The target was an antitoxin from the Enterobacter cloacae complex: MKSYITVHSCIIGSGNDFEIDYSSDCMHFEKRDKAIKHGLKNQGSDDFNVGVVDDGRLVSLDWMNEVVSSDPDELHKIELAIGLND

The starting binder was a nanobody, numbered sequentially along its chain: QVQLQESGGGLVQAGGSLRLSCAASGNISSYVRFGWYRQAPGKEREFVASINKVDYTDYADSVKGRFTISRDNAKNTVYLQMNSLKPEDTAVYYCAVRTRPPILGGDEFDYWGQGTQVTVSS

Predicted structure:
């Protein structure tokens, strides 16, 4: 069963030496539009993606309706960083 | 592909004001962050200001209280209002945009303008 979360991104550093600090409140929504509305309301100084969760796993990051990343290794790192299954 | 075109630079006396404009292609309400950077001759390019999709702003310490970043989605334009200008503000000013949230292995900003010269005389 798929659900949608917001995954917040904060850039640390600049130029070629930047890192991304990922976080999420891990609130699951049944519809993408609800996750988008939640992200826009709560992003503050961060940027965010919509995280698609399937069977407890992060399977994609989307900007609105466009896939930003589906690399399993990157998604797994983000999954751990945000504490998706904590 | 996003094209950015800065305008509004020029020569101004110390204490004066200028407003820079950055006209963007596409729909800027869809882009996640804009920034202004500047580069003086012989120096590294430095951060000046940024504004995100929900109008959260950030400024370099050297310009806080004097510069204001803003945007007008209807005109597809981002602005930098520069007040109380000092000779040390002399630089080429660049507009930059990030169209999507950042990912590992990407650049901090996706597209850059060509720059506009600001010269502040004493």
């Amino acid at each position: 069963m798929k659900s949608y979360i917001t995954v917040h991104s904060c850039i640390i550093g600049s130029g070629n030496d930047f890192e991304i600090d990922y976080s999420s409140d891990c609130m699951h929504f049944e519809k993408r539009d609800k996750a988008i509305k939640h992200g826009l309301k709560n992003q503050g100084s961060d940027d965010f993606n919509v995280g698609v969760v399937d069977d407890g796993r992060l399977v994609s990051l989307d900007w609105m309706n466009e896939v930003v990343s589906s690399d399993p290794d990157e998604l797994h790192k983000i999954e751990l960083a945000i504490g998706l299954n904590d | 592909q996003v094209q950015l075109q800065e305008s509004g630079g020029g020569l101004v006396q110390a204490g004066g004001s200028l407003r820079l404009s950055c006209a963007a292609s596409g729909n800027i309400s869809s882009y996640v962050r804009f920034g202004w950077y500047r580069q003086a001759p012989g120096k590294e390019r430095e951060f000046v200001a940024s504004i995100n999709k929900v109008d959260y702003t950030d400024y370099a310490d050297s310009v806080k209280g004097r510069f204001t970043i803003s945007r007008d989605n209807a005109k597809n334009t981002v602005y930098l209002q520069m007040n109380s200008l000092k000779p040390e503000d002399t630089a080429v000013y660049y507009c930059a945009v990030r169209t999507r949230p950042p990912i590992l292995g990407g650049d901090e900003f996706d597209y850059w303008g060509q720059g506009t010269q600001v010269t502040v005389s004493s």

All structures, and all gains or losses in binding, were computed rather than measured.

Binding was evaluated for P102Y/E108T, which was predicted to hurt it. In the binder's CDR3, P102 had rested against target S9, I11, I20 and D47, while E108 only grazed the target around S14 and F18. The variant could not be placed reliably, so neither edit could be singled out. The starting design remained the template, the best design so far and the basis for further edits.

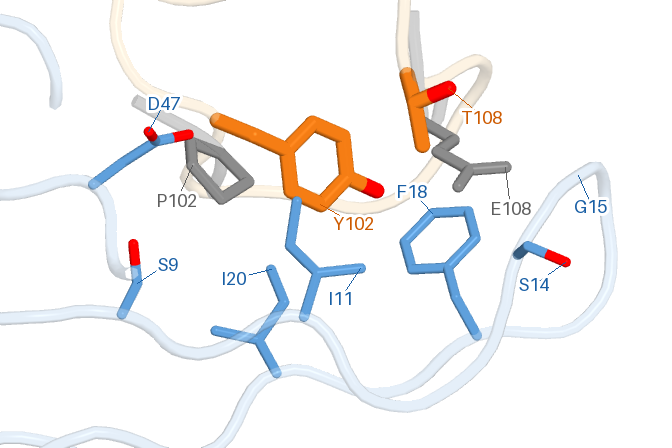
P102Y/E108T near target S9, I11, S14, F18, I20 and D47, with old side chains in gray, new ones in orange and target residues in blue. Each close-up shows one of several predicted models, with close polar atoms joined by dashes; some don't hold up in repeat predictions, and the text doesn't count them.

In the K53I variant, predicted recognition of the target improved over the template. Like the lysine, this CDR2 isoleucine lay against target L40 and W63, a hydrophobic surface that probably suited an uncharged side chain better. Elsewhere, the backbone of binder S30 gained a hydrogen bond to target W63, and binder P101 lost contact with target D47. K53I was carried forward.

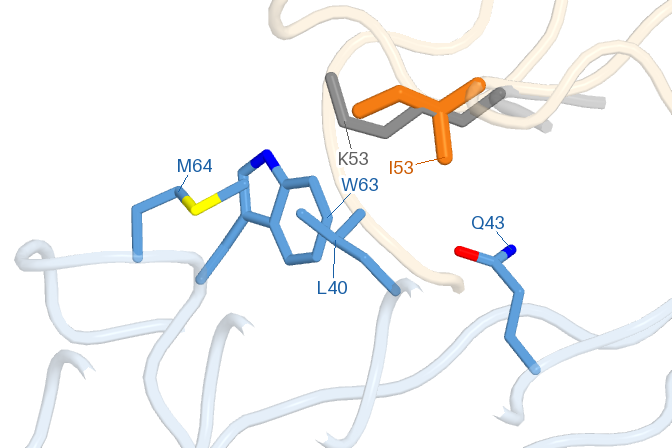
K53I beside target L40, Q43, W63 and M64.

N52G/P101M was judged likely to be highly detrimental to binding. In CDR2, N52 had hydrogen-bonded to the backbone of target G44, and in CDR3, P101 had sat against target F48, N49 and W63. No dependable arrangement of the complex emerged. Adding a glycine and removing a proline may have loosened both loops.

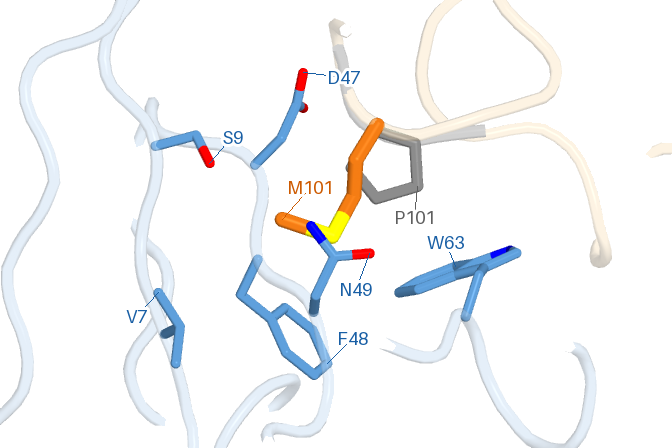
P101M, laid onto the earlier design's pose, near target D47, F48, N49 and W63.

When T99L was introduced into the template, modelled binding declined. This CDR3 position only brushed target W63, whether it held threonine or leucine, so the contacts did not explain the loss. Threonine was retained.

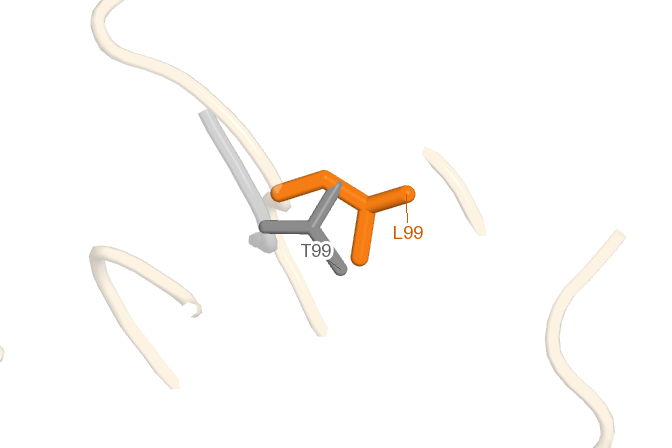
T99L, with no target residue close enough to be drawn.

Evaluation of V54Y indicated that it greatly hurt predicted binding. The CDR2 valine had fitted against target L40 and Q43, whereas the tyrosine variant had no well-defined position on the target. An aromatic ring may have been too bulky for a site that accommodated a small, branched side chain.

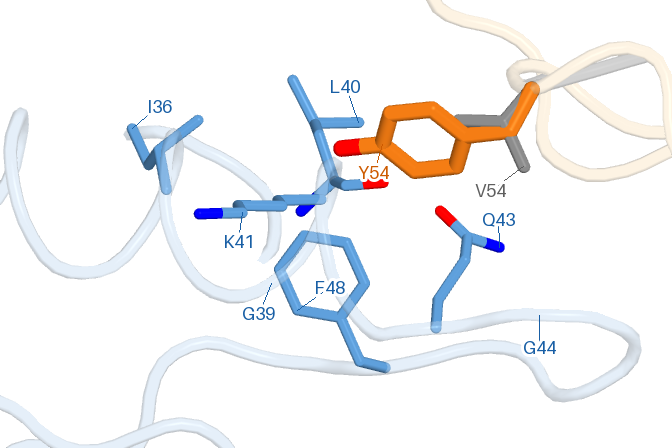
V54Y, laid onto the earlier design's pose, among target residues including L40, Q43 and G44.

In the R33K/E108N variant, computed recognition was far poorer than in the template. In CDR1, R33 had formed a salt bridge with target D47 and a hydrogen bond to the backbone of target S45, while binder E108 had leaned on target S14. The new contacts were uncertain. Lysine keeps the charge of arginine but not its broad hydrogen-bonding group, although the loss could not be assigned to that edit alone.

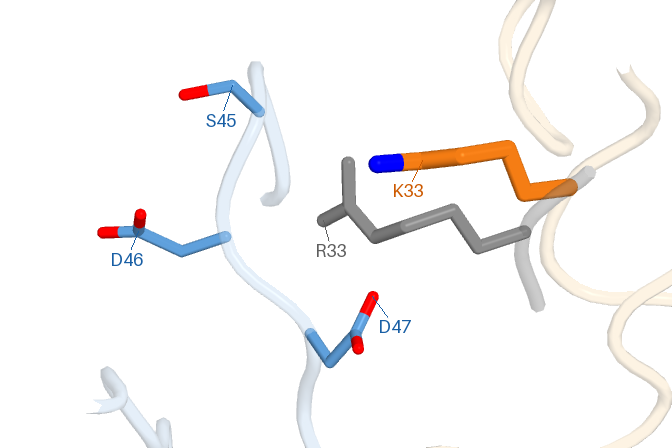
R33K beside target S45, D46 and D47.

Relative to the template, V54I/D107V was expected to benefit binding. Binder I54 kept the contacts with target L40 and Q43 and also reached G44, suggesting room for a slightly larger branched residue. In CDR3, D107 had skimmed target N16 and F18, and V107 remained only marginally in touch with F18. Binder R98 also gained a salt bridge with target D47. Both edits entered the template, their separate contributions unknown.

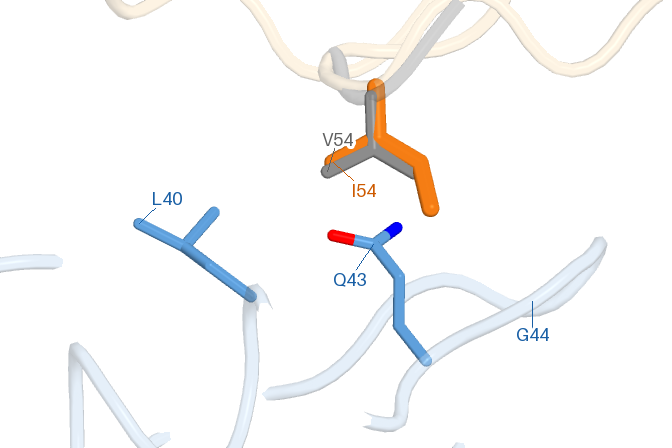
V54I beside target L40, Q43 and G44.

When R100I/P101T was introduced, predicted binding fell sharply. Binder R100 had hydrogen-bonded to the backbone of target V67 and lain along V68, while binder P101 met target F48, N49 and W63. The variant could not be positioned with confidence. An isoleucine side chain cannot donate a hydrogen bond, and threonine lacks the rigid ring of proline, so either edit could have contributed.

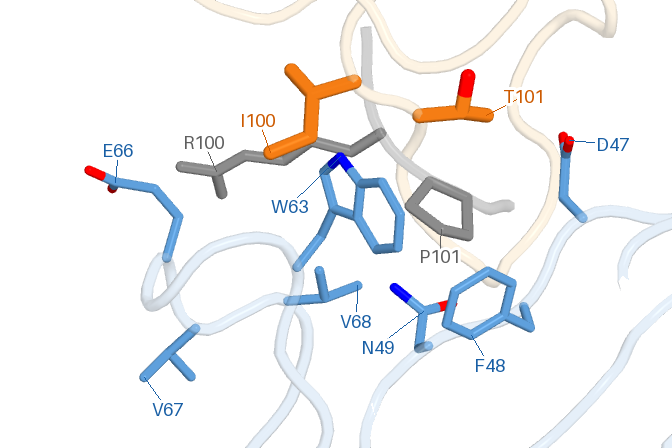
R100I/P101T near target F48, N49, W63, V67 and V68.

Binding was next assessed for P101M/E108L, which was predicted to weaken it. Binder M101 kept contact with target N49 but exchanged the aromatic F48 and W63 for S9 and D47, and neighbouring P102 lost its hold on target S9, I11 and D47. Binder L108 met target I11 and F18, giving up the glutamate's contact with S14 and its hydrogen bond to the G15 backbone. A new contact between binder L104 and target E74 apparently did not compensate for this rearrangement of CDR3.

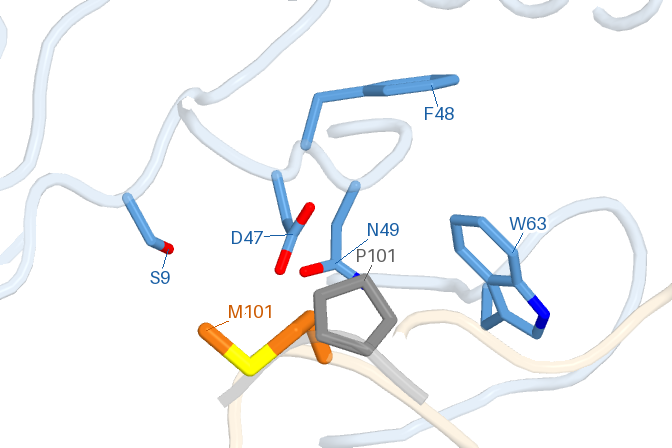
P101M among target S9, D47, F48, N49 and W63.

In the R33K/P102L variant, modelled recognition was better than in the template. Binder K33 made no persistent contact, surrendering the arginine's bonds to target S45 and D47. Binder L102 kept target I11, traded S9 and I20 for F18, and hydrogen-bonded to D47 through its backbone. Unlike proline, leucine has a backbone NH to donate, which may have offset the lost salt bridge. Binder P101 regained target D47 as binder V32 lost it, and the links from binder L104 to target E74 and from binder E108 to target F18 disappeared. Both edits were kept.

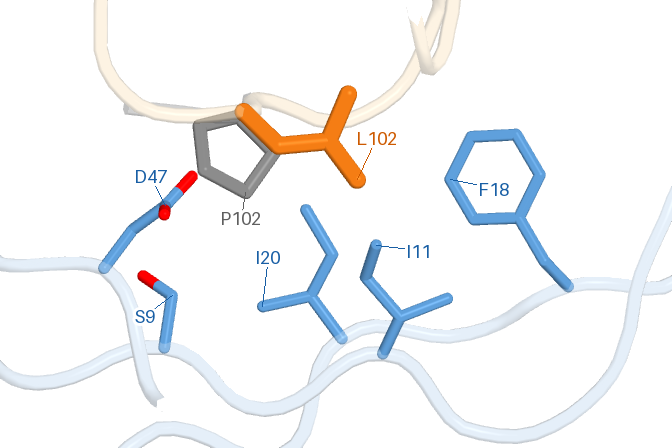
P102L among target S9, I11, F18, I20 and D47.

I54D/L102D was predicted to be strongly detrimental relative to the template. Binder I54 had covered target L40, Q43 and G44, and the side chain of binder L102 had met target I11 and F18. No reliable complex was obtained. Each edit put a carboxylate where a hydrophobic residue had been, and burying those charges against nonpolar side chains was probably costly.

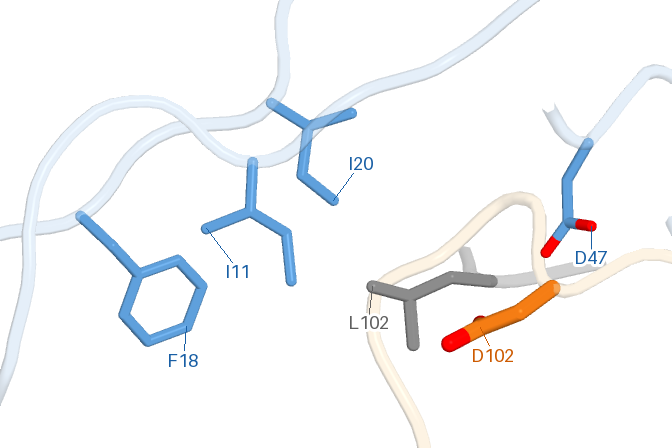
L102D near target I11, F18, I20 and D47.

When S30N was introduced into the template, computed binding improved. This CDR1 residue preserved its backbone hydrogen bond to target W63, and the longer asparagine also reached target M64. That extension of the interface plausibly accounted for the gain, and the edit was adopted.

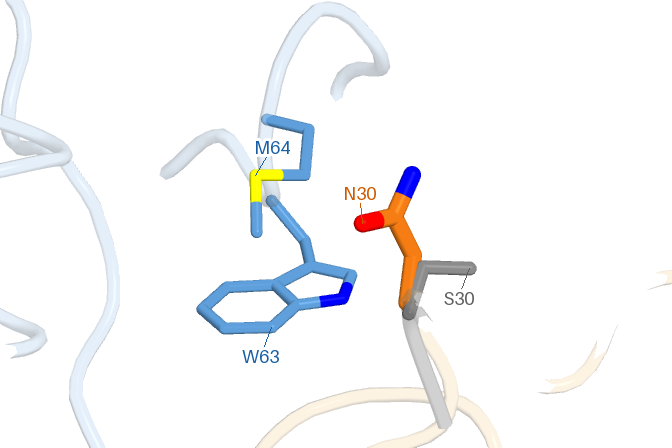
S30N beside target W63 and M64.

On evaluation, P101Q greatly hurt predicted binding. The binder's proline had nestled among target D47, F48, N49 and W63, and the glutamine variant had no clear binding geometry. This edit isolated a position previously changed only alongside others. It suggested that the compact ring mattered, whether by fitting the aromatic surface or by holding CDR3 in shape.

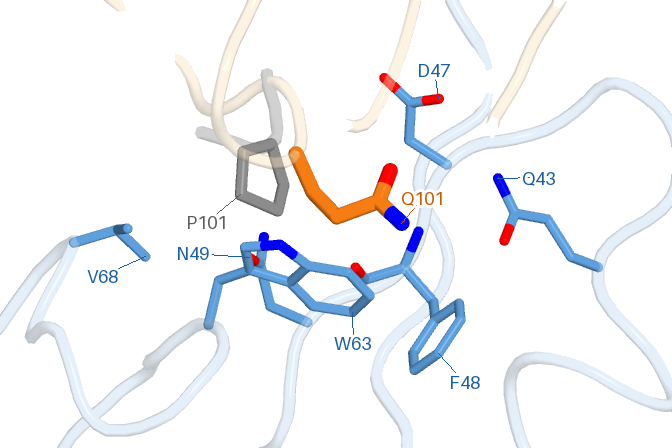
P101Q near target D47, F48, N49 and W63.

In the V32R/N52Y variant, recognition was expected to be much poorer than in the template. In CDR1, V32 had touched target W63, and binder N52 had hydrogen-bonded to the backbone of target G44. The variant's placement was unresolved. Both replacements were considerably larger, so crowding was a possible cause, as was loss of the asparagine's hydrogen bond.

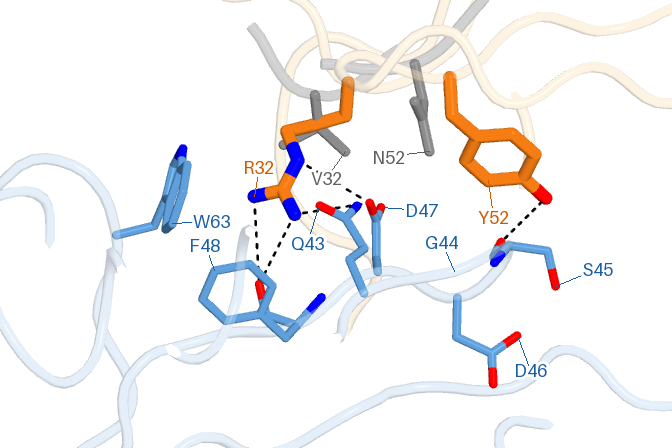
V32R/N52Y near target G44, S45, D46, D47 and W63.

L102F was judged likely to be detrimental to binding. The binder's phenylalanine preserved the leucine's backbone hydrogen bond to target D47 and set its ring against target I11 and I20. These contacts offered no evident reason for the decline, and leucine stayed in the template.

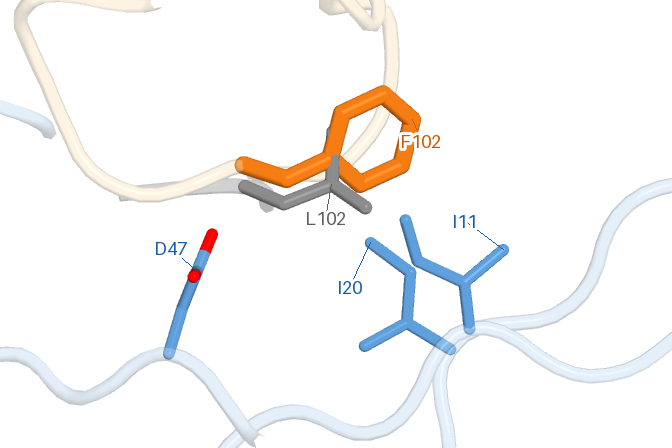
L102F beside target I11, I20 and D47.

When I53P was introduced, modelled binding dropped steeply. Binder I53 had rested on target L40 and W63, but the proline variant could not be located reliably on the target. Although also nonpolar, proline has a shorter reach and restricts the backbone, and so may have distorted CDR2.

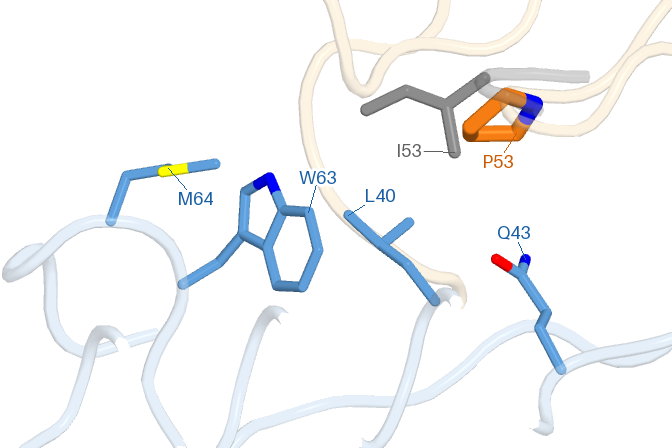
I53P near target L40, Q43, W63 and M64.

Binding was evaluated for I54M, which was computed to reduce it. The binder's methionine still met target L40 and Q43 but no longer touched G44. Together with the tyrosine result, this suggested that the site preferred a compact, branched side chain to a longer or bulkier one.

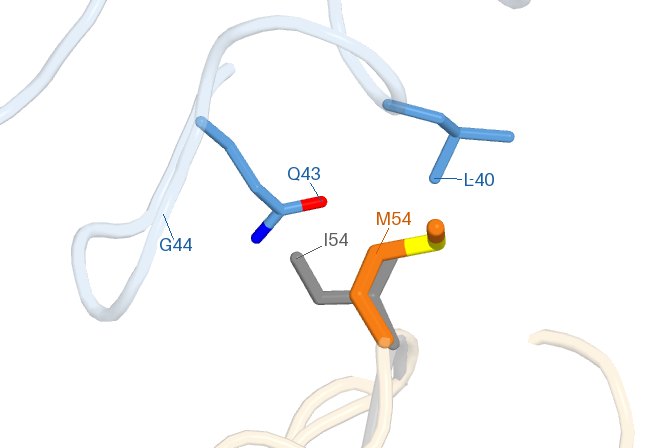
I54M beside target L40, Q43 and G44.

In the R100G variant, predicted recognition was far poorer than in the template. Binder R100 had lain against target V68, whereas glycine made only glancing contact with target W63. The loss probably reflected the missing side chain, perhaps compounded by greater flexibility next to binder P101.

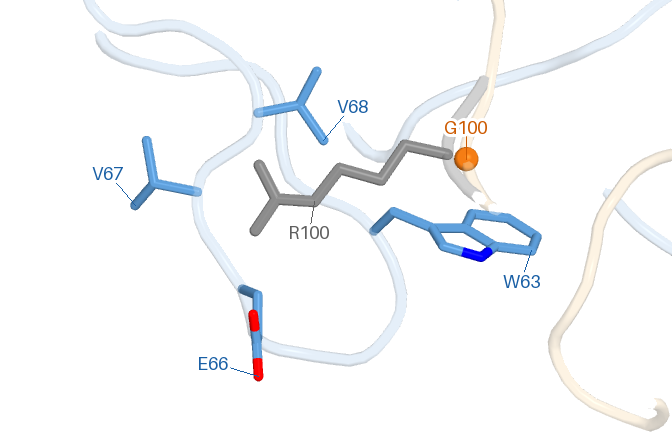
R100G near target W63, E66, V67 and V68.

Relative to the template, E108Y was predicted to be beneficial. Binder E108 had no lasting contact in this template. The tyrosine settled against target S14, G15 and F18, and its backbone hydrogen-bonded to N16, so a broad ring appeared to suit this target loop. Binder L104 also gained contact with target E19, while binder I54 lost target Q43. The edit was retained.

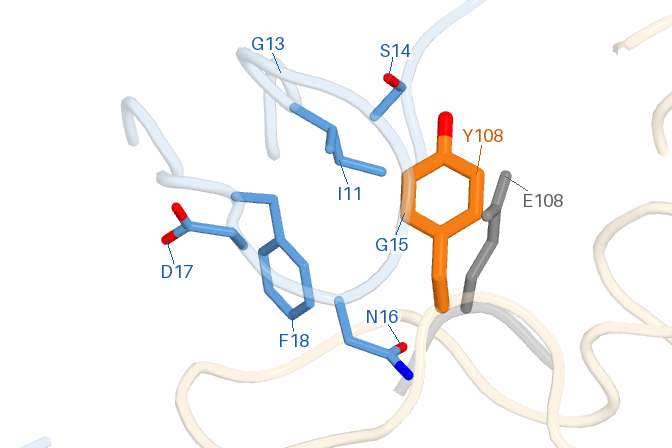
E108Y among target residues including S14, G15, N16 and F18.

The best design overall carried S30N/R33K/K53I/V54I/P102L/D107V/E108Y, had a confidently modelled interface and was predicted to bind far better than the starting nanobody: QVQLQESGGGLVQAGGSLRLSCAASGNISNYVKFGWYRQAPGKEREFVASINIIDYTDYADSVKGRFTISRDNAKNTVYLQMNSLKPEDTAVYYCAVRTRPLILGGVYFDYWGQGTQVTVSS

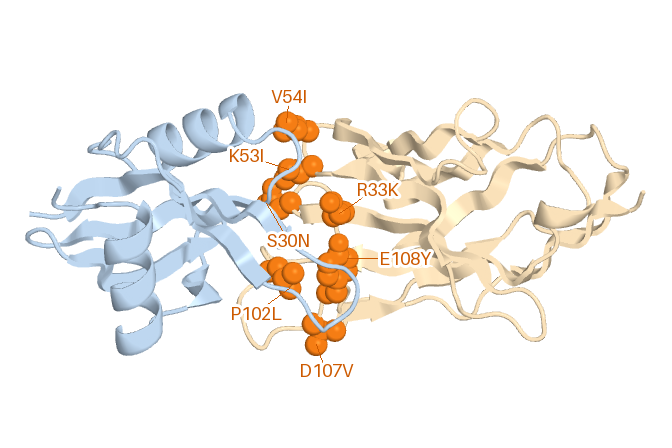
The whole final complex, with the target in pale blue, the binder in pale orange and side chains that differ from the start as orange spheres.

Taken together, the predictions favored a binder that covered the target's hydrophobic surfaces with closely fitting side chains and supported them with backbone hydrogen bonds. In CDR2, this meant branched aliphatic residues at 53 and 54 against target L40, with 53 also on W63, beside an N52 bonded to the backbone of target G44. In CDR1, V32 and the backbone of N30 engaged target W63, and the asparagine extended to M64. In CDR3, the preferred residues were arginine at 100 along target V67 and V68, proline at 101 against target F48 and W63, leucine at 102 on target I11 and F18, and tyrosine at 108 on the target loop from S14 to F18. Target D47 was met by binder R98 and the backbone of L102, an arrangement that did not require arginine at binder position 33.

The predictions disfavored replacing binder R100 or P101, and placing proline at 53, long or aromatic residues at 54, leucine at 99 or an aromatic ring at 102. Acidic residues at 54 and 102, arginine at 32 and replacements of N52 also appeared best avoided, although that evidence came only from paired edits.